Only one aromatic side chain lies in this site on the target: a phenylalanine on a strand, with an isoleucine and a valine for greasy company and lysines, arginines and glutamates close by. The target is a bacterial protein annotated as a cell division protein, and the binder is a nanobody of 113 residues. No binding was measured in this work; every structure and every outcome below was computed by a structure prediction model.

The target sequence, which may be one domain of the full protein, was: MARKNEYGDIKEAEKVNTVLSDTTSFNGIMKFKTSLKINGKFNGEIISEGFLIVGERATVKANIKADSVVIAGEVKGNVEARERLELLSTGKLYGNIKTKKLKMADGVIFEGKCEMIRPDMDKQVDRSGILSTSSNSIGVV

The starting nanobody, the first baseline, was: DVQLVESGGGLVQPGGSLRLSCAASESSIKGYLMAWYRQGPGEQRELVAVITDGGYTLYADSVKGRFTISRDNAKNMVYLLMSNLRPEDTAVYYCNRDEYGPWGQGTQVTVSS

Here is the predicted structure of the unmutated complex.
């Protein structure tokens, strides 16, 4: 349970691909709509409608919610990737997974439970505009 | 350890196209993040494009819409298709596994009239 104190600095990465360098250490809540690549240390929570890449050298201690997540580094926390989660050969995930699609490469370390989001809970395509297909998640310029 | 050899660079006029290749040996690239980087004269090396094993891509803003990264795991190859080249794209281009190993020789791209 998060304490509400000095952490009033919610950041949004709105328009550009953002890369947190391998020398960066961040503590807090990161909120973004497009894409984020983490190469450094992150502690807190990640909340997004977009695409997250956890680089090989990254250490993330966070609960993560995003549309798509790719893990090449270390994550300690639960991951909800609403559309897709990809764990690469160097990936380490200690926590639970919730996703529609899961891909694990050979060599992944995963310790936790996996819950697959049922397809029958998805919105159907219709002519009234209920279809919500976003094409601006990665690399919005 | 994986060995990476870049090729396909050259001299090209502004607006031209080039396709860079990265041939991997000694180890497979399957399952790893792969990326292209570049370093212009007097500049630091910068990330140009990333591709995941599943085919997701991320591009630097300066090249988005003009460059396309791709991979062929069966051939152990990574590619960078560069279109509408500009003088600012002049650099040595490097392929690497997410900055993991030693850098190769790179391949020179020069955009000049």
């Amino acid at each position: 349970m998060a304490r509400k104190n000095e952490y009033g600095d919610i950041k949004e990465a709105e328009k550009v691909n953002t890369v947190l360098s391998d020398t960066t250490s961040f503590n807090g809540i990161m909120k973004f709509k497009t894409s984020l690549k983490i190469n450094g240390k992150f502690n807190g929570e990640i909340i997004s409608e977009g695409f997250l890449i956890v680089g090989e050298r990254a250490t993330v201690k966070a609960n993560i919610k995003a549309d798509s997540v790719v893990i090449a580094g270390e994550v300690k926390g639960n991951v909800e990737a609403r559309e897709r989660l990809e764990l690469l050969s160097t990936g380490k995930l200690y926590g639970n997974i919730k996703t529609k699609k899961l891909k694990m490469a050979d060599g992944v370390i995963f310790e936790g439970k996996c819950e697959m989001i049922r397809p029958d809970m998805d919105k159907q395509v219709d002519r009234s505009g209920i279809l919500s297909t976003s094409s601006n998640s990665i690399g919005v310029v | 350890d994986v060995q990476l050899v870049e090729s396909g660079g050259g001299l090209v006029q502004p607006g031209g196209s080039l396709r860079l290749s990265c041939a991997a040996s000694e180890s497979s690239i399957k399952g790893y993040l792969m990326a292209w980087y570049r370093q212009g004269p007097g500049e630091q090396r910068e990330l140009v494009a990333v591709i995941t094993d599943g085919g997701y891509t991320l591009y630097a803003d300066s090249v988005k819409g003009r460059f396309t990264i791709s991979r062929d795991n069966a051939k152990n190859m990574v590619y960078l298709l560069m279109s509408n080249l500009r003088p600012e794209d002049t650099a040595v281009y490097y392929c690497n596994r997410d900055e993991y190993g030693p850098w190769g020789q790179g391949t020179q791209v020069t955009v000049s009239s």

Residues were numbered sequentially along each chain. The phenylalanine was the target's Phe51, and in the starting model the binder's Tyr56, in CDR2, packed on it. Also in CDR2, Thr52 and Asp53 faced the target's Glu86 and Lys103. Leu33 of CDR1 sat in a hydrophobic patch made by the target's Ile53, Ala72 and Leu88, while Gly31, at the edge of the same loop, met the target's Ser89. CDR3 was the charged arm: the binder's Arg97, Asp98 and Glu99 paired with the target's Glu56, Lys37 and Arg57.

Round one tested the substitution Gly31Glu. Gly31 had no side chain to offer, but it made two hydrogen bonds to the target's Ser89 through its backbone, one of them backbone to backbone. The glutamate variant ranked far lower than the baseline, which was kept. The model settled on no reliable pose, so no new contacts could be read. A likely reason is that a bulky, charged side chain had no room where glycine had brought the two backbones together.

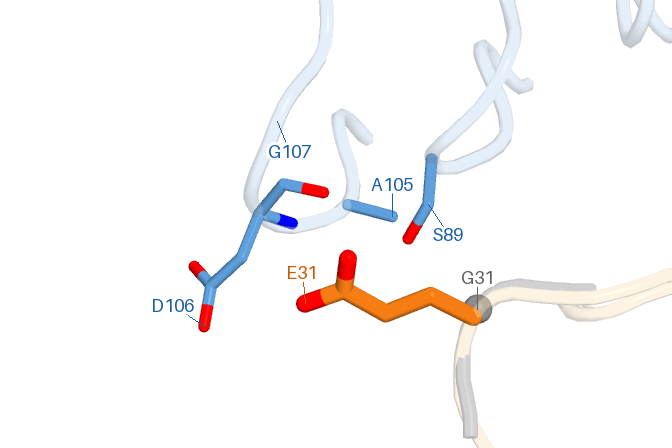
Gly31Glu laid onto the earlier design's pose, with the old residue in gray, the new one in orange and the target's Ser89, Ala105, Asp106 and Gly107 in blue. Each close-up shows one of several predicted models, with close polar atoms joined by dashes; the text counts only contacts that most of the models share.

Round two moved two residues along CDR1, to Leu33Asp. The leucine had packed on the target's Ile53, Ala72 and Leu88, all of them hydrophobic. Predicted affinity was far lower with aspartate, and the baseline stood. Again the model gave no pose worth trusting. The probable cause is the cost of placing a negative charge against a greasy patch that could not repay it.

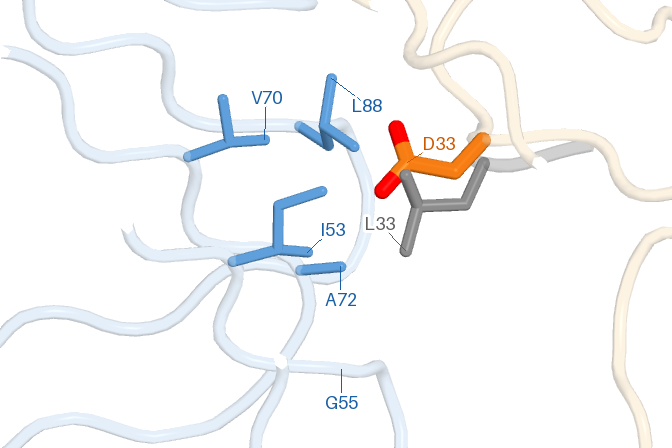
Leu33Asp laid onto the earlier design's pose, with the target's Ile53, Gly55, Val70, Ala72 and Leu88.

Round three turned to CDR2 with Tyr56Glu. The tyrosine had packed on the target's Phe51 and Arg84 and had also hydrogen-bonded to Arg84. On paper, a glutamate might have paired with that arginine. In silico it underperformed the baseline by a wide margin and was dropped. No dependable pose emerged to show whether the pairing formed; the loss probably reflects giving up a large nonpolar surface against Phe51 for a charge.

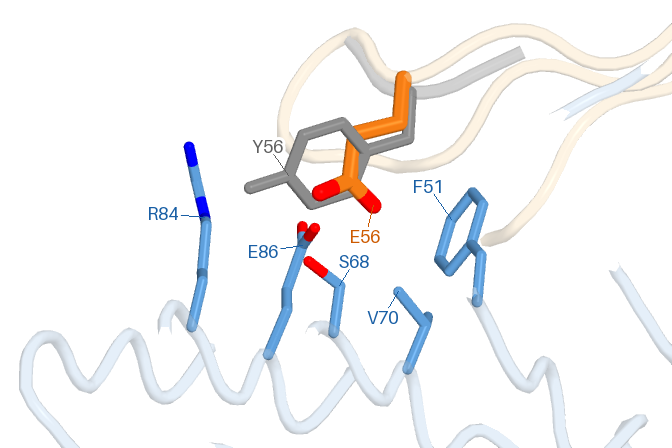
Tyr56Glu laid onto the earlier design's pose, with the target's Phe51, Ser68, Val70, Arg84 and Glu86.

Round four went back to position 31 with Gly31Tyr, again replacing the residue whose backbone held the target's Ser89. This substitution offered an aromatic ring in place of round one's charge. It ranked far below the baseline and was not kept. The model was once more unsure of the pose. Since a mostly nonpolar ring fared as badly as a carboxylate, bulk seems a better explanation than charge alone.

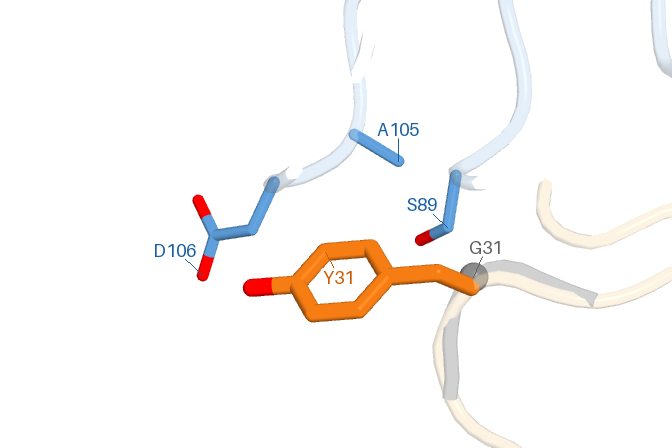
Gly31Tyr laid onto the earlier design's pose, with the target's Ser89, Ala105 and Asp106.

Round five addressed CDR3 with Asp98Ser. The aspartate side chain had done two jobs: a salt bridge with the target's Lys37 and a hydrogen bond to the backbone of the target's Glu56. Serine was far worse in the ranking, and the baseline was unchanged. The variant had no confidently placed contacts. Serine can still hydrogen-bond, but it carries no charge to answer a lysine, which may be what was missed.

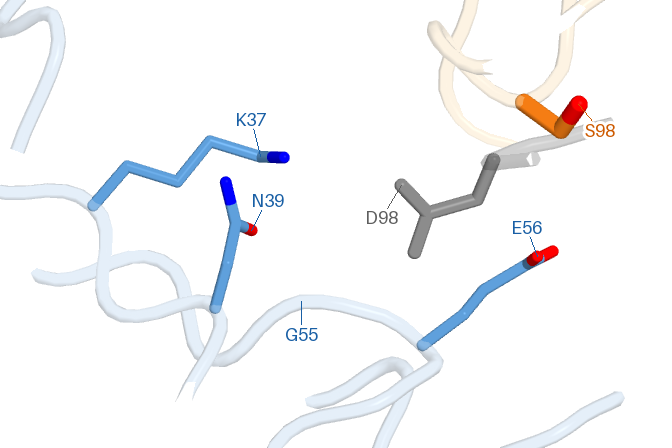
Asp98Ser, with the target's Lys37, Asn39, Gly55 and Glu56.

Round six replaced the CDR2 tyrosine with a flexible, nonpolar side chain, Tyr56Met. At stake were the packing on the target's Phe51 and Arg84 and the hydrogen bond to Arg84. The methionine variant outperformed the baseline in silico and became the new baseline. Met56 packed on the target's Phe51 and Arg84 and reached Val70 as well, though the tyrosine's hydrogen bond was gone. Nearby, the backbone of the binder's Asp53 now hydrogen-bonded to the target's Glu86, and that of Gly54 to Arg84. Plausibly, an unbranched hydrophobic chain suited this greasy stretch better than a ring with a polar tip.

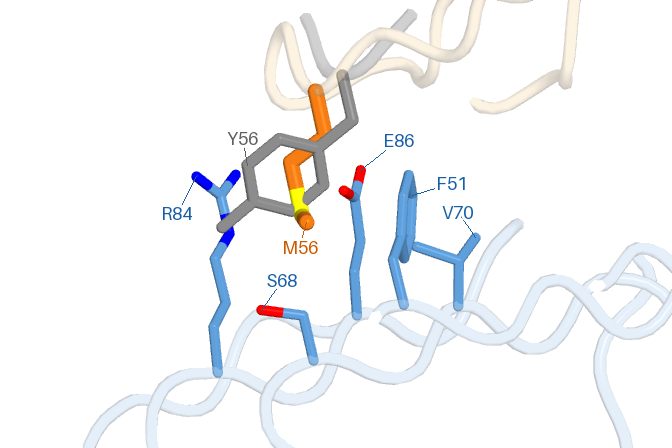
Tyr56Met, with the target's Phe51, Ser68, Val70, Arg84 and Glu86.

Round seven repeated Gly31Glu, this time in the background carrying Met56. Gly31 still made its two backbone hydrogen bonds to the target's Ser89. Predicted affinity was again far lower, so the Met56 design remained the baseline. There was still no trustworthy pose. The improved CDR2 had not made position 31 any more tolerant, which fits a local problem of space there.

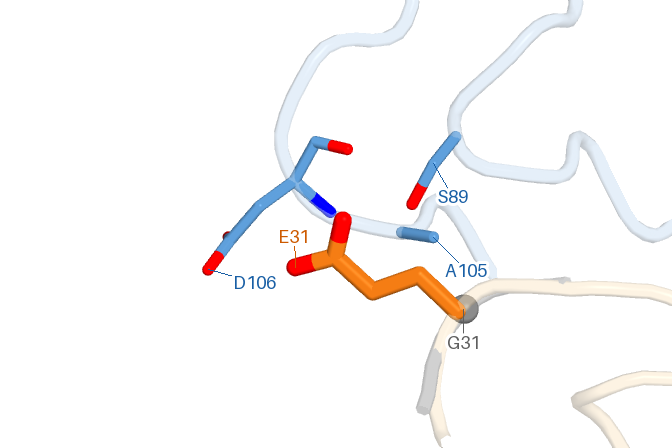
Gly31Glu laid onto the earlier design's pose in the Met56 background, with the target's Ser89, Ala105 and Asp106.

Round eight moved to the end of CDR3 with Tyr100Val. Despite its size, the tyrosine had made only marginal contact with the target's Glu56. The valine variant ranked higher than the baseline and was carried forward, so the baseline now held both Met56 and Val100. Val100 packed on the target's Glu56 and Arg57, and an unfavorable approach between two negative charges, the binder's Asp98 and the target's Glu56, was no longer seen. A compact nonpolar side chain probably lay closer against the carbon portions of those two target residues than the large ring had.

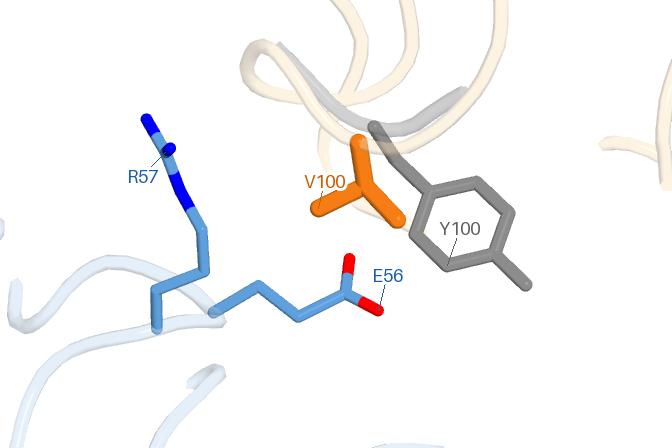
Tyr100Val, with the target's Glu56 and Arg57.

Round nine tried a branched hydrophobic residue at the glycine, Gly31Ile, with the same two backbone hydrogen bonds to the target's Ser89 in play. The outcome was far worse than the baseline, which was retained. Here the model did show what changed: the binder shifted, and Ile31 held no steady contact with the target. The binder's Tyr32 lost its packing on the target's Thr90, and Asp98 stopped packing on Glu56 while its negative charge again sat close to that residue's. The side chain's bulk most likely pushed the loop away.

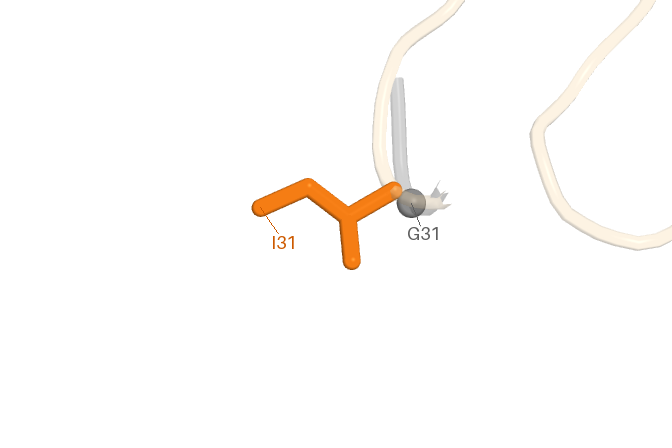
Gly31Ile, with the old binder laid onto the new pose and no target residue close enough to be drawn.

Round ten examined Thr52His in CDR2. The threonine had packed on the target's Val70 and hydrogen-bonded to Glu86, a small side chain serving both a greasy and a charged neighbor. Histidine underperformed heavily in silico and was discarded. No secure contacts came with it. Histidine can also hydrogen-bond, so lost polarity is a weak explanation; its larger ring may simply have been too big for the space.

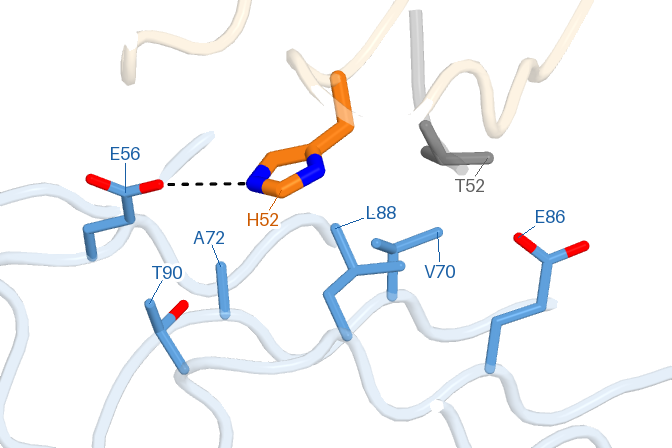
Thr52His, with the target's Glu56, Val70, Ala72, Glu86, Leu88 and Thr90.

Round eleven put leucine at the position facing the target's Ser89, as Gly31Leu. What the glycine contributed was unchanged: two hydrogen bonds from its backbone. The leucine variant ranked far lower, and the baseline stayed in place. Its pose was too uncertain to interpret. Leucine branches farther from the backbone than isoleucine, yet it did no better, in keeping with a general intolerance of large side chains here.

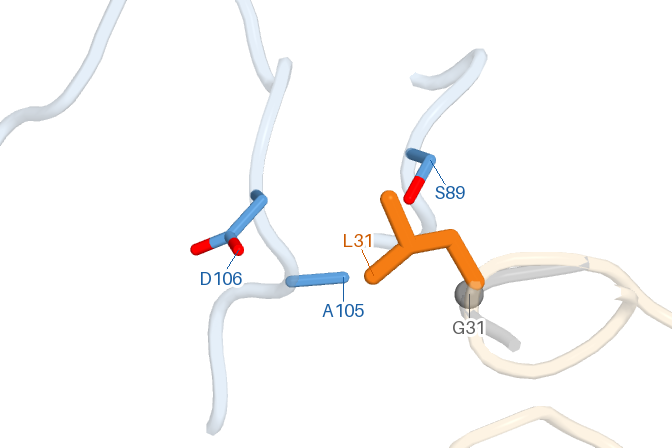
Gly31Leu laid onto the earlier design's pose, with the target's Ser89, Ala105 and Asp106.

Round twelve tested Asp98His. In the current baseline the aspartate bridged to the target's Lys37, hydrogen-bonded to the backbone of Glu56 and packed on Glu56 too. Predicted affinity fell far below the baseline's, and aspartate was kept. The model could not place the histidine variant with confidence. Like serine before it, histidine brings no negative charge for the lysine, and that shared lack is the simplest reading.

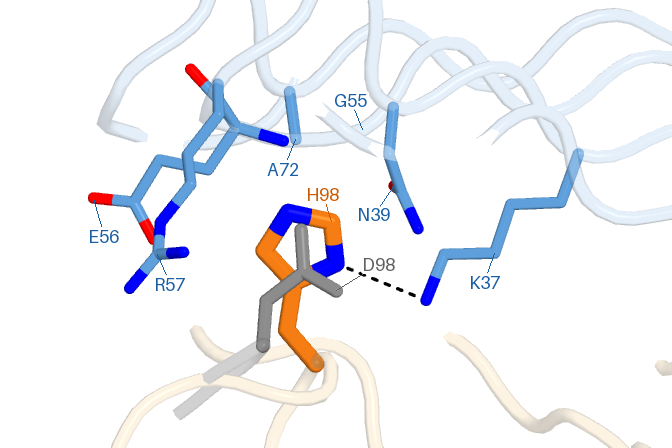
Asp98His, with the target's Lys37, Asn39, Gly55, Glu56, Arg57 and Ala72.

Round thirteen made a conservative exchange, Leu33Ile. In this baseline the leucine packed on the target's Ala72 and Leu88. The isoleucine variant was ranked far worse and went no further. Its pose was unreliable, and the contacts do not explain so large a drop. The two side chains match in size and greasiness, so their different branching is the only obvious suspect.

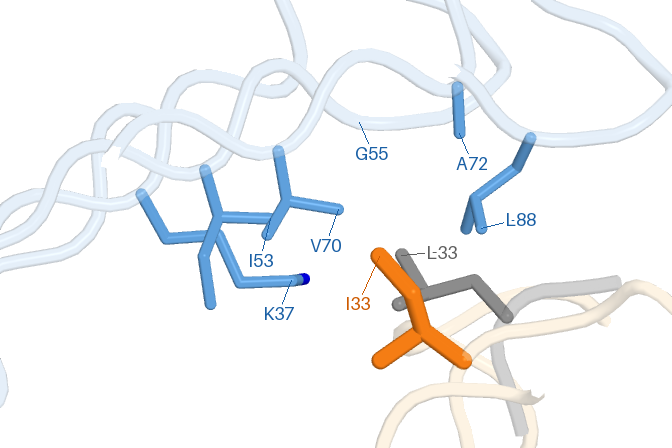
Leu33Ile, with the target's Lys37, Ile53, Gly55, Val70, Ala72 and Leu88.

Round fourteen repeated Gly31Tyr, now with Met56 and Val100 present. The glycine's paired backbone hydrogen bonds to the target's Ser89 were again what could be lost. The variant fell far short of the baseline, which held. This time its contacts could be read: Tyr31 packed on the target's Ala105, and the binder's Leu33 gained packing on Ile53, but the hydrogen bonds to Ser89 were absent. The added packing evidently did not make up for them.

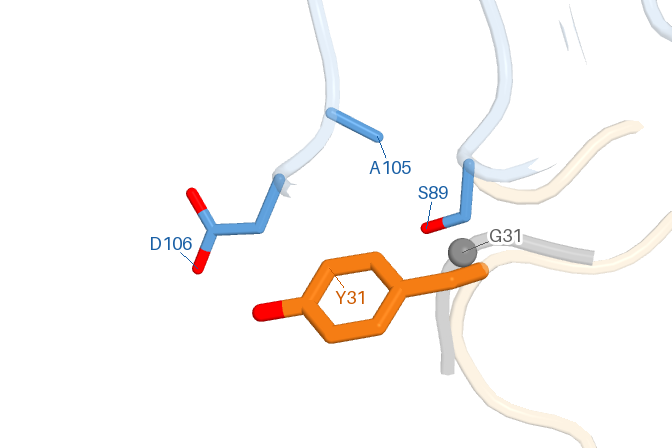
Gly31Tyr in the Met56 and Val100 background, with the target's Ser89, Ala105 and Asp106.

Round fifteen introduced Met56Asp, replacing the methionine that packed on the target's Phe51, Val70 and Arg84. Aspartate ranked far lower, and Met56 was retained. No firm pose was obtained. As with glutamate at this position, a short acidic side chain could not supply the nonpolar surface that Phe51 and Val70 appear to call for, even with Arg84 nearby.

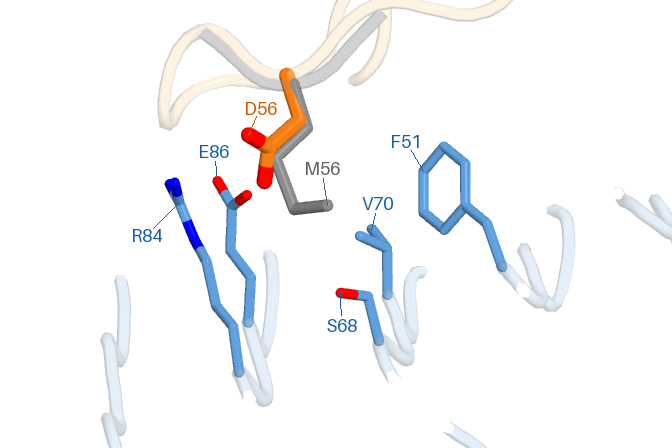
Met56Asp laid onto the earlier design's pose, with the target's Phe51, Ser68, Val70, Arg84 and Glu86.

Round sixteen tried the smallest side chain tested at the glycine, Gly31Ser, against the same pair of backbone hydrogen bonds to the target's Ser89. It ranked lower than the baseline, though without the collapse seen for the larger residues, and the baseline stood. Ser31 kept the backbone-to-backbone hydrogen bond but not the second one. Leu33 gained packing on the target's Ile53, while the binder's Glu99 came close to the target's Asp22, a meeting of like charges. Even a small side chain seems to have disturbed the fit.

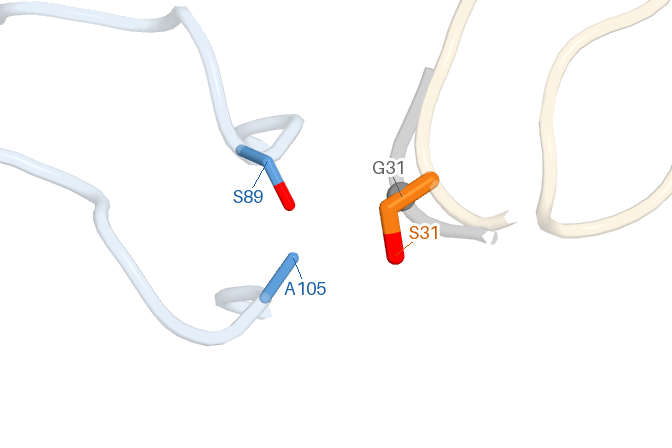
Gly31Ser, with the target's Ser89 and Ala105.

The best design overall was therefore the baseline set in round eight, the starting nanobody with Tyr56Met and Tyr100Val. It ranked far higher than the start, and the model was moderately confident in its interface. Its sequence was: DVQLVESGGGLVQPGGSLRLSCAASESSIKGYLMAWYRQGPGEQRELVAVITDGGMTLYADSVKGRFTISRDNAKNMVYLLMSNLRPEDTAVYYCNRDEVGPWGQGTQVTVSS

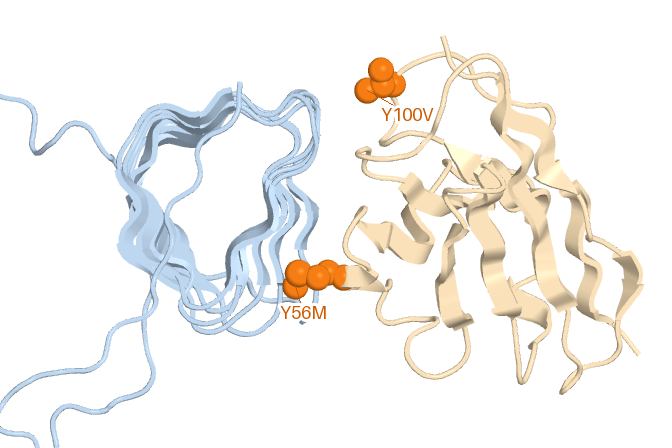
The whole final complex, with the target in pale blue, the binder in pale orange and the side chains that differ from the start as orange spheres.

Taken together, the predictions favored a binder that met this target with a close backbone approach, a greasy center and a charged CDR3. Position 31 was best left as glycine beside the target's Ser89: serine cost something, and glutamate, tyrosine, isoleucine and leucine cost a great deal. Position 33 favored leucine against Ala72 and Leu88; aspartate was heavily penalized, and so was isoleucine, for reasons that stayed unclear. Position 52 favored a small threonine, able to touch Val70 and hydrogen-bond to Glu86, over histidine, the only alternative tried.

At position 56, the predictions favored a flexible nonpolar side chain over Phe51, Val70 and Arg84. Methionine outranked tyrosine, and both acids did badly, so the nearby arginine was not a reason to place a negative charge there. Position 98 called for an aspartate to pair with Lys37, which neither serine nor histidine replaced. At position 100, compact valine against Glu56 and Arg57 was favored over tyrosine. The binder's Asp53, Arg97 and Glu99 also formed modelled salt bridges, with the target's Lys103, Glu56 and Arg57, but they were never varied, so their importance remains an expectation. The main things to avoid were bulk at position 31, acids over the hydrophobic patches, and the loss of negative charge opposite Lys37.